A binder to this site on bacterial filamentous hemagglutinin has to match a chemically mixed surface, made mostly of loops and strands, where acidic, basic and amide side chains lie among nonpolar prolines and leucines. The binder here is an antibody Fv. All structures and binding outcomes are computational estimates, and none has been measured.

Target sequence: MLGANGTKTASKTLWKGKGKERIDVENPNPGQRPGQVHYQDNKNNKYLYDPETKSFPNAPKSVNKMLSDKKFRAAIDKAMTKYLGE

Starting design: VH: QVQLQQSGPRLVRPSQTLSLTCAISGDSISSQNARWSWIRQSPSRGLEWLGRTKPPNWGNDDYAVSVKSRITVNPDTSRNQFTLQLNSVTPEDTALYYCARDGGTGFEQYQYFAYWGQGTLVTVSS VL: QSALTQPASVSGSPGQSITISCTGTSSDVGRLGYVSWYQQHPDKAPKVLLYEVNQRPSGVSSRFSGSKSGNTASLTISGLQAEDQADYHCSSLYYPKKFVFGGGTKLTVL

Here is the predicted structure of the unmutated complex.
């Protein structure tokens, strides 16, 4: 279960882009409910990060291209290690 | 409230195309916080997710491997509905077909089916 | 993609607790933990009881609870009531954007 060994975190923004763009990490009930990392765009659409494919498989290609951005990638890595215990 | 209303034929001949329609009220087919799926149920296989709507530029198809060579799920934004087309049907495609909204509240999108159509029993028989 | 394994049937008496298992693989139940449970009465569409293992949508009784260990998820119904007699289905996110259901469990309330 994602985040079982992580830190209890209700919701925390780890990256902000233009406008409403952000990356959030959520781990409200470690070991009882899966944690998650998502990207939110300017239209309030949320796209779930998949740590095994290291991508957003259920998102537009433009969202996945943002993984080449250094700060964007660093926020994902921080979410996975610091908050989700991965 | 979100409501899903199904329509389409209940008898289809082998080798033909099964076509079903799901009309949406209380939400928009264009909502980016929801996905719209087809699920079928038979005594031998139970519930089986078939696929869901695919917006442009989202990459690979969202179809079950078992049917991906024969299935198309299309949105129709002008009529606020979506369709199932399943080609080259056999008697094994006889099932109760449901449309469903894939998505939750707030930050739990794409994770469960909260709203279902009434079901359409489709018989594939010669 | 194989169906998740559920017992074909379970039974219990009013007021008792029962548990229904749902066993998959590391590609589904064991992957990220996005497991849901549905109740289905005869001639009705399924109704979601739980999502994300143990989260109840608004309007679902707290008598329904869920847990997961490894590749197995569990639905527990406490204080069993006659109207709980139904079919129960689990589902899981299947690598990485598909869904798989269990074969279903018929619950009989004696």
């Amino acid at each position: 279960m994602l985040g079982a060994n992580g830190t209890k975190t209700a919701s925390k923004t780890l990256w902000k882009g233009k406008g409403k763009e952000r990356i959030d990490v959520e781990n409200p009930n470690p070991g009882q409910r899966p944690g998650q990392v998502h990207y939110q765009d300017n239209k309030n659409n949320k796209y779930l990060y998949d740590p095994e494919t290291k991508s957003f498989p259920n998102a537009p290609k433009s969202v996945n291209k943002m993984l080449s951005d250094k700060k964007f990638r660093a926020a994902i890595d921080k979410a996975m290690t610091k908050y989700l215990g991965e | 409230q979100v409501q899903l209303q199904q329509s389409g034929p209940r008898l289809v001949r082998p080798s033909q195309t099964l076509s079903l329609t799901c009309a949406i009220s209380g939400d928009s087919i264009s909502s980016q916080n929801a996905r719209w799926s087809w699920i079928r149920q038979s005594p031998s296989r139970g519930l089986e997710w078939l696929g869901r709507t695919k917006p442009p530029n989202w990459g690979n198809d969202d179809y079950a491997v078992s049917v991906k060579s024969r299935i198309t799920v299309n949105p129709d934004t002008s009529r606020n509905q979506f369709t199932l087309q399943l080609n080259s049907v056999t008697p094994e495609d006889t099932a109760l077909y449901y449309c469903a909204r894939d998505g939750g509240t707030g930050f739990e999108q794409y994770q469960y089916f909260a709203y279902w159509g009434q079901g359409t029993l489709v018989t594939v028989s010669s | 993609q194989s169906a998740l394994t559920q017992p074909a049937s379970v039974s219990g008496s009013p007021g008792q607790s029962i548990t229904i298992s749902c066993t998959g693989t590391s590609s589904d139940v064991g992957r990220l933990g996005y497991v849901s449970w549905y109740q289905q009465h005869p001639d009705k569409a399924p109704k979601v009881l739980l999502y994300e293992v143990n989260q109840r949508p608004s309007g679902v009784s707290s008598r329904f609870s869920g847990s997961k260990s490894g590749n197995t998820a569990s639905l527990t119904i406490s204080g069993l009531q006659a109207e709980d007699q139904a079919d129960y289905h689990c589902s899981s996110l299947y690598y990485p954007k598909k869904f798989v259901f269990g074969g279903g469990t018929k619950l009989t309330v004696l």

Binder residues are marked HC (heavy chain) or LC (light chain), unmarked residues are the target's, and numbering is sequential along each chain. Each candidate is made from, and compared with, the best design so far, called the template.

Serine in place of HC Trp58 weakens predicted binding. In the template, this CDR-H2 tryptophan lies against Tyr47, Asn58, Ala59 and Pro60. The candidate cannot be placed reliably on the target, but a small polar side chain probably cannot replace the broad indole surface.

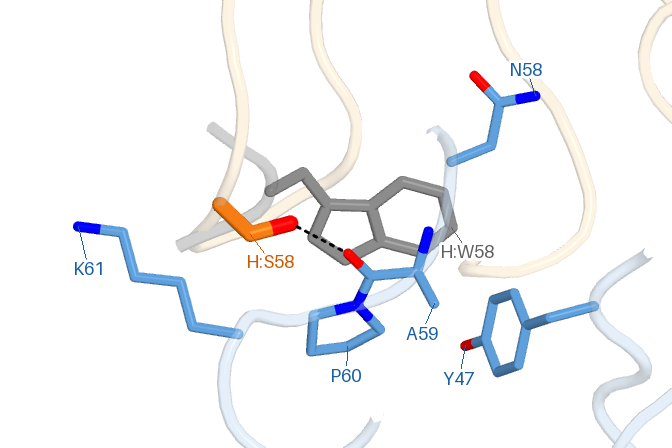
Serine (orange) in place of HC Trp58 (gray), with target residues Tyr47, Asn58, Ala59, Pro60 and Lys61 in blue. The close-ups each come from a single predicted structure, whose polar contacts are dashed; the text counts only contacts that most of the models share.

For glycine in place of HC Phe107, binding is expected to rise. The CDR-H3 phenylalanine rests against Glu26 and Lys46, whereas glycine only grazes Lys46. A bulky nonpolar ring may suit these charged neighbours poorly, or glycine may let the loop settle more easily. This candidate becomes the template.

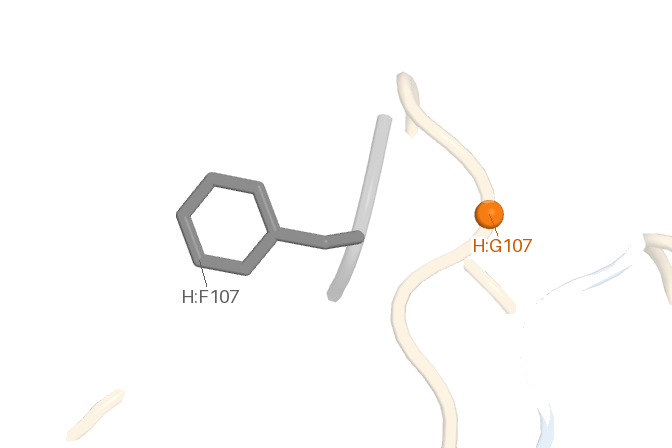
Glycine in place of HC Phe107, with the previous binder overlaid on the new pose and no target residue near enough to draw.

Compared with the template, the candidate carrying aspartate in place of HC Asn57, phenylalanine in place of HC Gln111 and serine in place of LC Lys97 gains predicted affinity. HC Asp57 forms a backbone-to-backbone hydrogen bond with Lys61, which the template's asparagine only brushes. HC Phe111 meets Leu48, a nonpolar pairing where glutamine has no lasting contact. LC Ser97 gives up the lysine's packing against Pro57 and just reaches Asn58. This comparison cannot apportion the gain, and all three edits are carried forward.

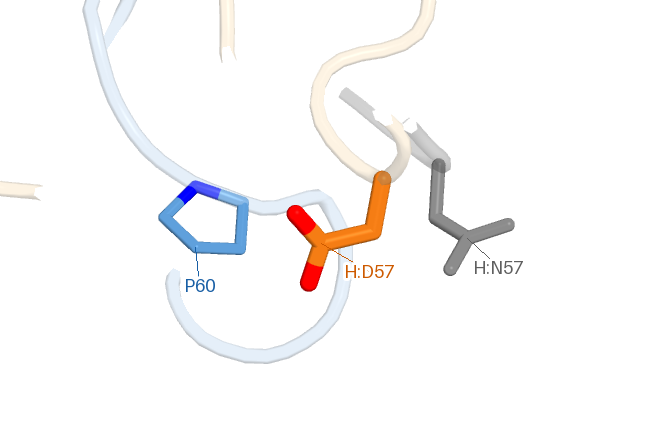
Aspartate in place of HC Asn57, beside target Pro60.

Tyrosine in place of HC Asp57 greatly weakens modelled binding. The backbone hydrogen bond with Lys61 disappears, leaving only glancing contact with Pro60 and Lys61. The large ring may keep the two backbones from pairing.

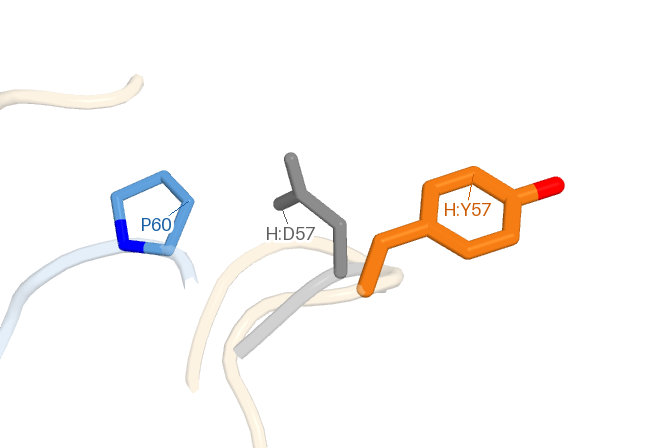
Tyrosine in place of HC Asp57, beside target Pro60.

With asparagine in place of LC Pro96, binding is expected to fall. The CDR-L3 proline sits against Thr53 and Pro57. Asparagine keeps the Pro57 contact, loses Thr53 and adds hydrogen bonds to Asp50 and, through its backbone, Asn58. HC Arg35 also bonds to Asn58. These additions apparently do not repay the loss of proline's packing or rigidity.

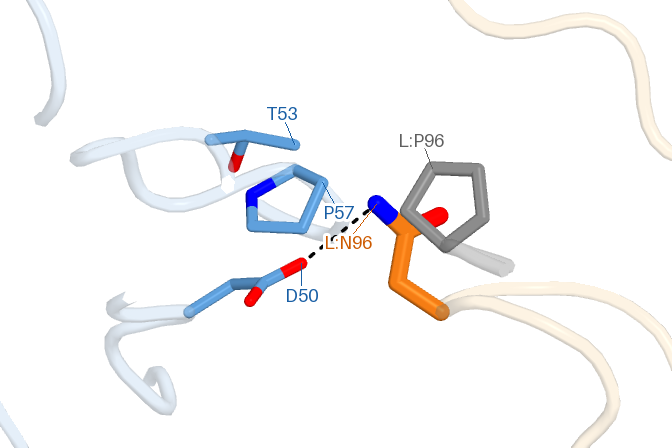
Asparagine in place of LC Pro96, with target Asp50, Thr53 and Pro57.

Relative to the template, the candidate with aspartate in place of LC Tyr34 shows a large loss of predicted affinity. The tyrosine covers Pro34 and Leu48, while aspartate holds no stable contact. LC Glu52 also stops packing against Arg33 and Pro34, although HC Gln109 gains a hydrogen bond to the Leu48 backbone. A short, charged side chain seems ill suited to this nonpolar patch.

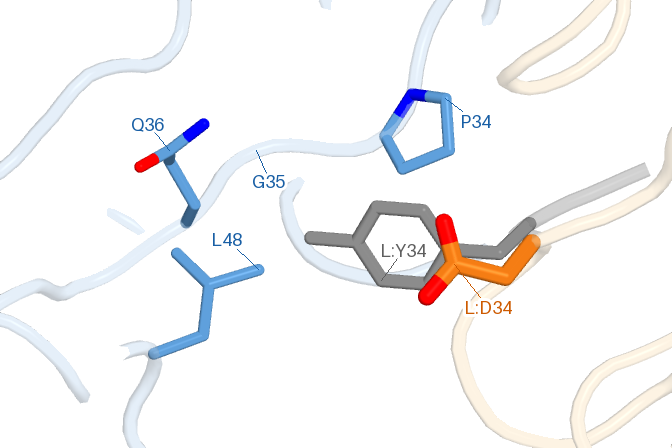
Aspartate in place of LC Tyr34, with target Pro34, Gly35, Gln36 and Leu48.

Asparagine in place of HC Asp57 leaves predicted binding about as it is. Both residues make the backbone bond with Lys61, so the charge appears unimportant, and the earlier three-edit gain more likely comes from HC Phe111, LC Ser97 or both. The template keeps aspartate.

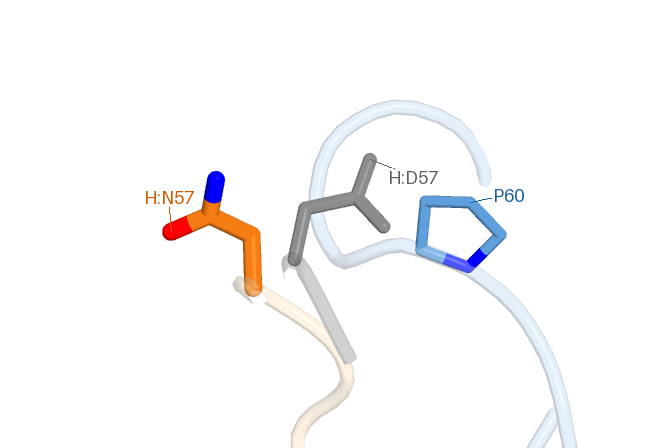
Asparagine in place of HC Asp57, beside target Pro60.

For tyrosine in place of LC Asn54, binding is expected to fall sharply. The CDR-L2 asparagine hydrogen-bonds to the Gln32 backbone. Tyrosine instead bonds to Asn29 and lies against Asn29, Gln32 and Arg33. Meanwhile LC Gln55 loses its hydrogen bond to Arg33, LC Glu52 its packing with Pro34, and LC Leu32 its packing with Pro51. Accommodating the ring seems to unsettle the surrounding interface.

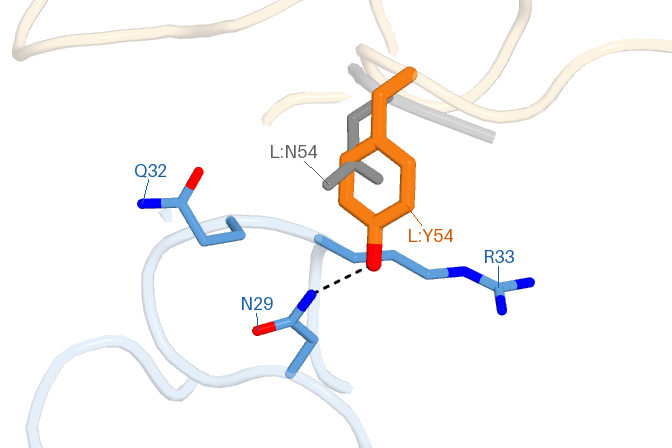
Tyrosine in place of LC Asn54, with target Asn29, Gln32 and Arg33.

The candidate combining asparagine in place of HC Asp57, serine in place of HC Gly59 and glutamate in place of LC Tyr34 has far lower predicted affinity than the template. No dependable pose emerges, so its contacts cannot be read. The asparagine is tolerated alone, which points to the other edits. Glutamate may forfeit the packing with Pro34 and Leu48, as aspartate does, but replacing the glycine that skims Lys61 could also contribute.

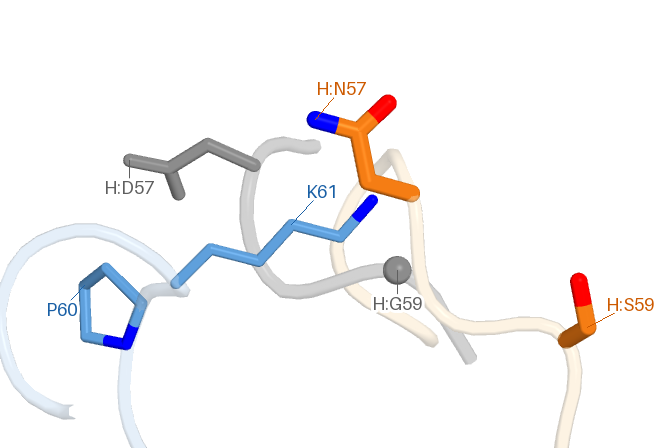
Serine in place of HC Gly59 and asparagine in place of HC Asp57, overlaid on the template's pose near target Pro60 and Lys61.

Leucine in place of HC Trp58 strongly weakens computed binding. It sustains none of the tryptophan's contacts with Tyr47, Asn58, Ala59 and Pro60, and neighbouring HC Asp57 loses its bond with Lys61, though HC Gln32 picks up contact with Asn45. Together with the serine result, this suggests that the site needs a large, flat side chain and that hydrophobicity alone is insufficient.

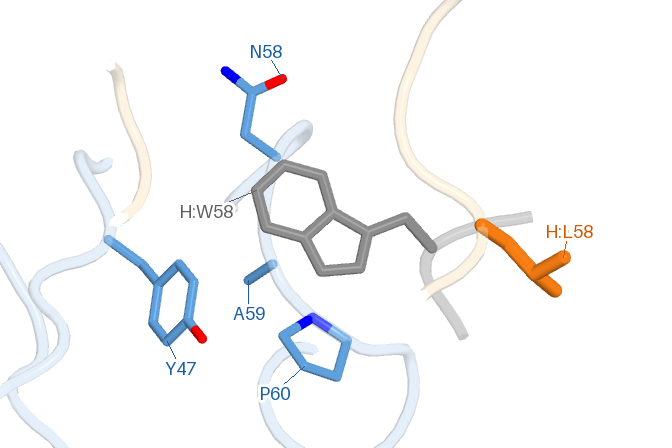
Leucine in place of HC Trp58, with target Tyr47, Asn58, Ala59 and Pro60.

With leucine in place of LC Gly33, binding is expected to drop steeply. The glycine lightly touches Pro34, and leucine finds no steady partner. On either side, LC Leu32 loses contact with Leu2 and Pro51, and LC Tyr34 with Pro34. Glycine probably permits the CDR-L1 shape that positions both neighbours.

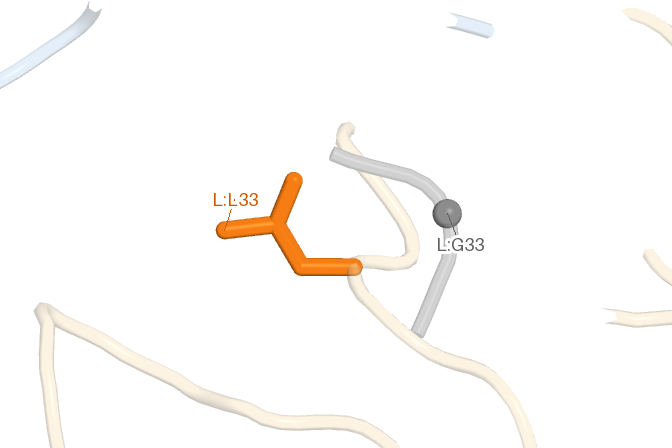
Leucine in place of LC Gly33, with the previous binder overlaid on the new pose and no target residue near enough to draw.

Against the template, the candidate with serine in place of HC Trp58, tyrosine in place of LC Leu32 and glutamate in place of LC Gln55 shows a large loss of predicted affinity. HC Ser58 only skims Asn58, Ala59 and Pro60. LC Tyr32 leaves Leu2 and Pro51 to bond with Asp50, and LC Glu55 turns a hydrogen bond with Arg33 into a salt bridge. The pose shifts, bringing HC Gln32 to Lys43 and Asn44 but breaking the hydrogen bonds from HC Arg52 to Asn58, HC Asp57 to Lys61 and LC Asn54 to Gln32. Losing the tryptophan probably contributes, though the effects are not separated here.

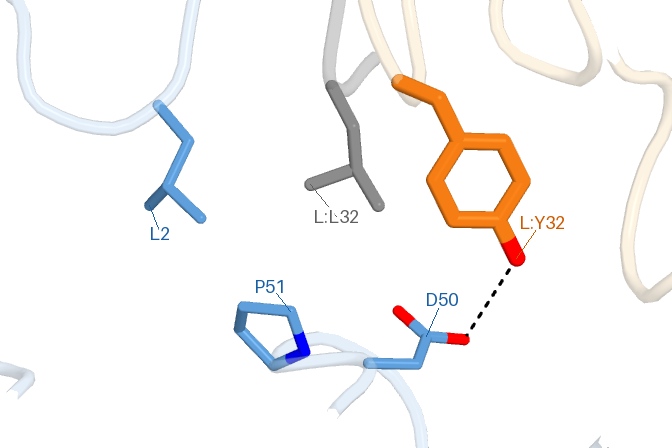
Tyrosine in place of LC Leu32, with target Leu2, Asp50 and Pro51.

Together, tyrosine in place of HC Asn33, phenylalanine in place of HC Gln109 and serine in place of LC Pro96 greatly weaken predicted binding. HC Tyr33, like the asparagine, hardly engages Asn45. HC Phe109 trades a hydrogen bond to the Lys46 backbone for packing against Lys46 and Tyr47. LC Ser96 keeps Pro57 and makes a backbone bond to Asn58 but loses Thr53. LC Leu32 also parts from Leu2, and LC Glu52 from Pro34. No single edit can be assigned the loss.

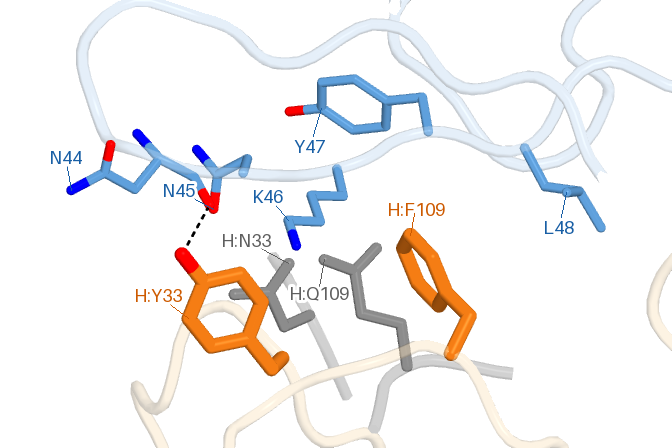
Phenylalanine in place of HC Gln109 and tyrosine in place of HC Asn33, with target residues Asn44 through Leu48.

For phenylalanine in place of LC Arg31, binding is expected to fall substantially. The arginine forms salt bridges with Asp50 and Glu52. The candidate's pose is uncertain, but an uncharged ring cannot pair with these carboxylates in the same way, which plausibly explains the result.

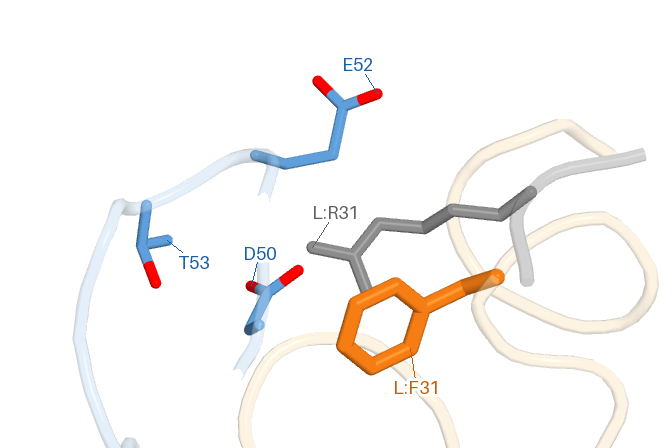
Phenylalanine in place of LC Arg31, with target Asp50, Glu52 and Thr53.

The candidate carrying only tyrosine in place of LC Leu32 has much lower modelled affinity than the template. Packing against Leu2 and Pro51 again gives way to contact and a hydrogen bond with Asp50, and LC Glu52 stops packing against Arg33. The polar contact appears a poor exchange for leucine's nonpolar fit.

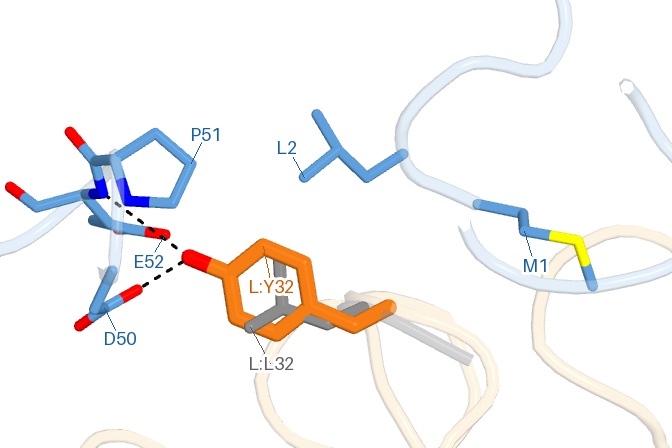
Tyrosine in place of LC Leu32, with target Met1, Leu2, Asp50, Pro51 and Glu52.

Valine in place of HC Tyr110 strengthens predicted binding. Neither residue touches the target consistently, so the effect is probably indirect. Adjacent HC Gln109 now rests against Leu48 and hydrogen-bonds to its backbone, and HC Gln32 meets Asn45. The smaller, branched side chain may help CDR-H3 align with this target strand. The edit is kept.

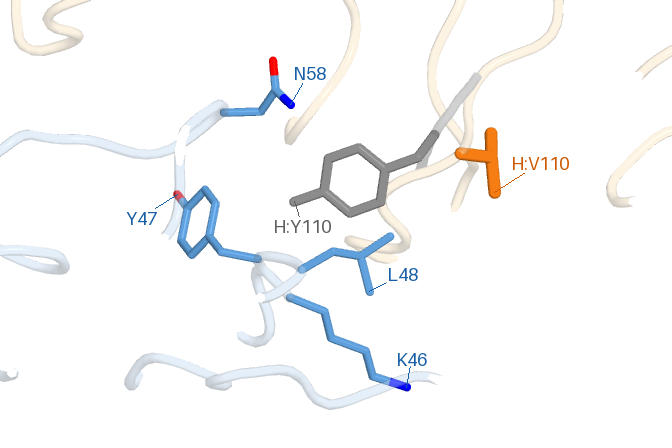
Valine in place of HC Tyr110, with target Lys46, Tyr47, Leu48 and Asn58.

This candidate is the best of the series and is predicted to bind far better than the starting design. It differs from the start by HC Asp57, HC Gly107, HC Val110, HC Phe111 and LC Ser97.

Final design: VH: QVQLQQSGPRLVRPSQTLSLTCAISGDSISSQNARWSWIRQSPSRGLEWLGRTKPPDWGNDDYAVSVKSRITVNPDTSRNQFTLQLNSVTPEDTALYYCARDGGTGGEQVFYFAYWGQGTLVTVSS VL: QSALTQPASVSGSPGQSITISCTGTSSDVGRLGYVSWYQQHPDKAPKVLLYEVNQRPSGVSSRFSGSKSGNTASLTISGLQAEDQADYHCSSLYYPSKFVFGGGTKLTVL

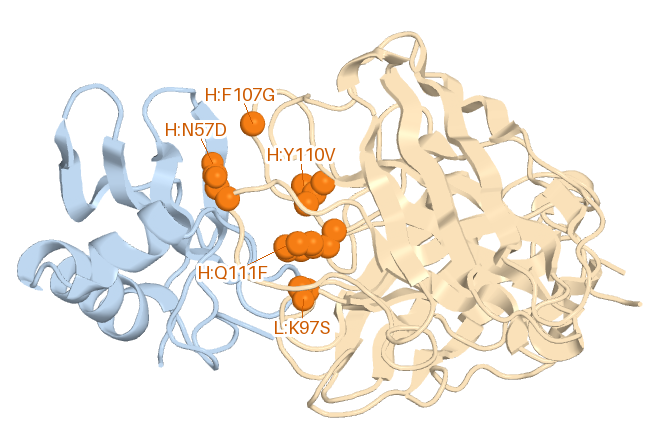
The final complex, with the target pale blue, the binder pale orange and side chains that differ from the start as orange spheres.

The predictions favor a binder that matches each patch of this target in both size and chemistry. On the HC, that means tryptophan at position 58 against Asn58, Ala59 and Pro60, and a compact aspartate or asparagine at position 57 whose backbone pairs with Lys61. The favored CDR-H3 follows the target strand, with HC Gly107 pairing its backbone with Lys46, HC Glu108 forming a salt bridge to that lysine, and HC Gln109 and HC Phe111 engaging Leu48 and Asn58 on either side of HC Val110. Of these, only the glycine and valine are tested singly.

On the LC, the predictions favor arginine at position 31 facing Asp50 and Glu52, leucine at 32 against Leu2 and Pro51, glycine at 33, an aromatic ring at 34 over Leu48, a small amide at 54 for the Gln32 backbone, and proline at 96. They disfavor shrinking HC Trp58, replacing LC Arg31 with a neutral ring, putting an acid in place of LC Tyr34, and adding bulk at HC Asp57, LC Leu32, LC Gly33 or LC Asn54, even where the larger side chain makes a new hydrogen bond.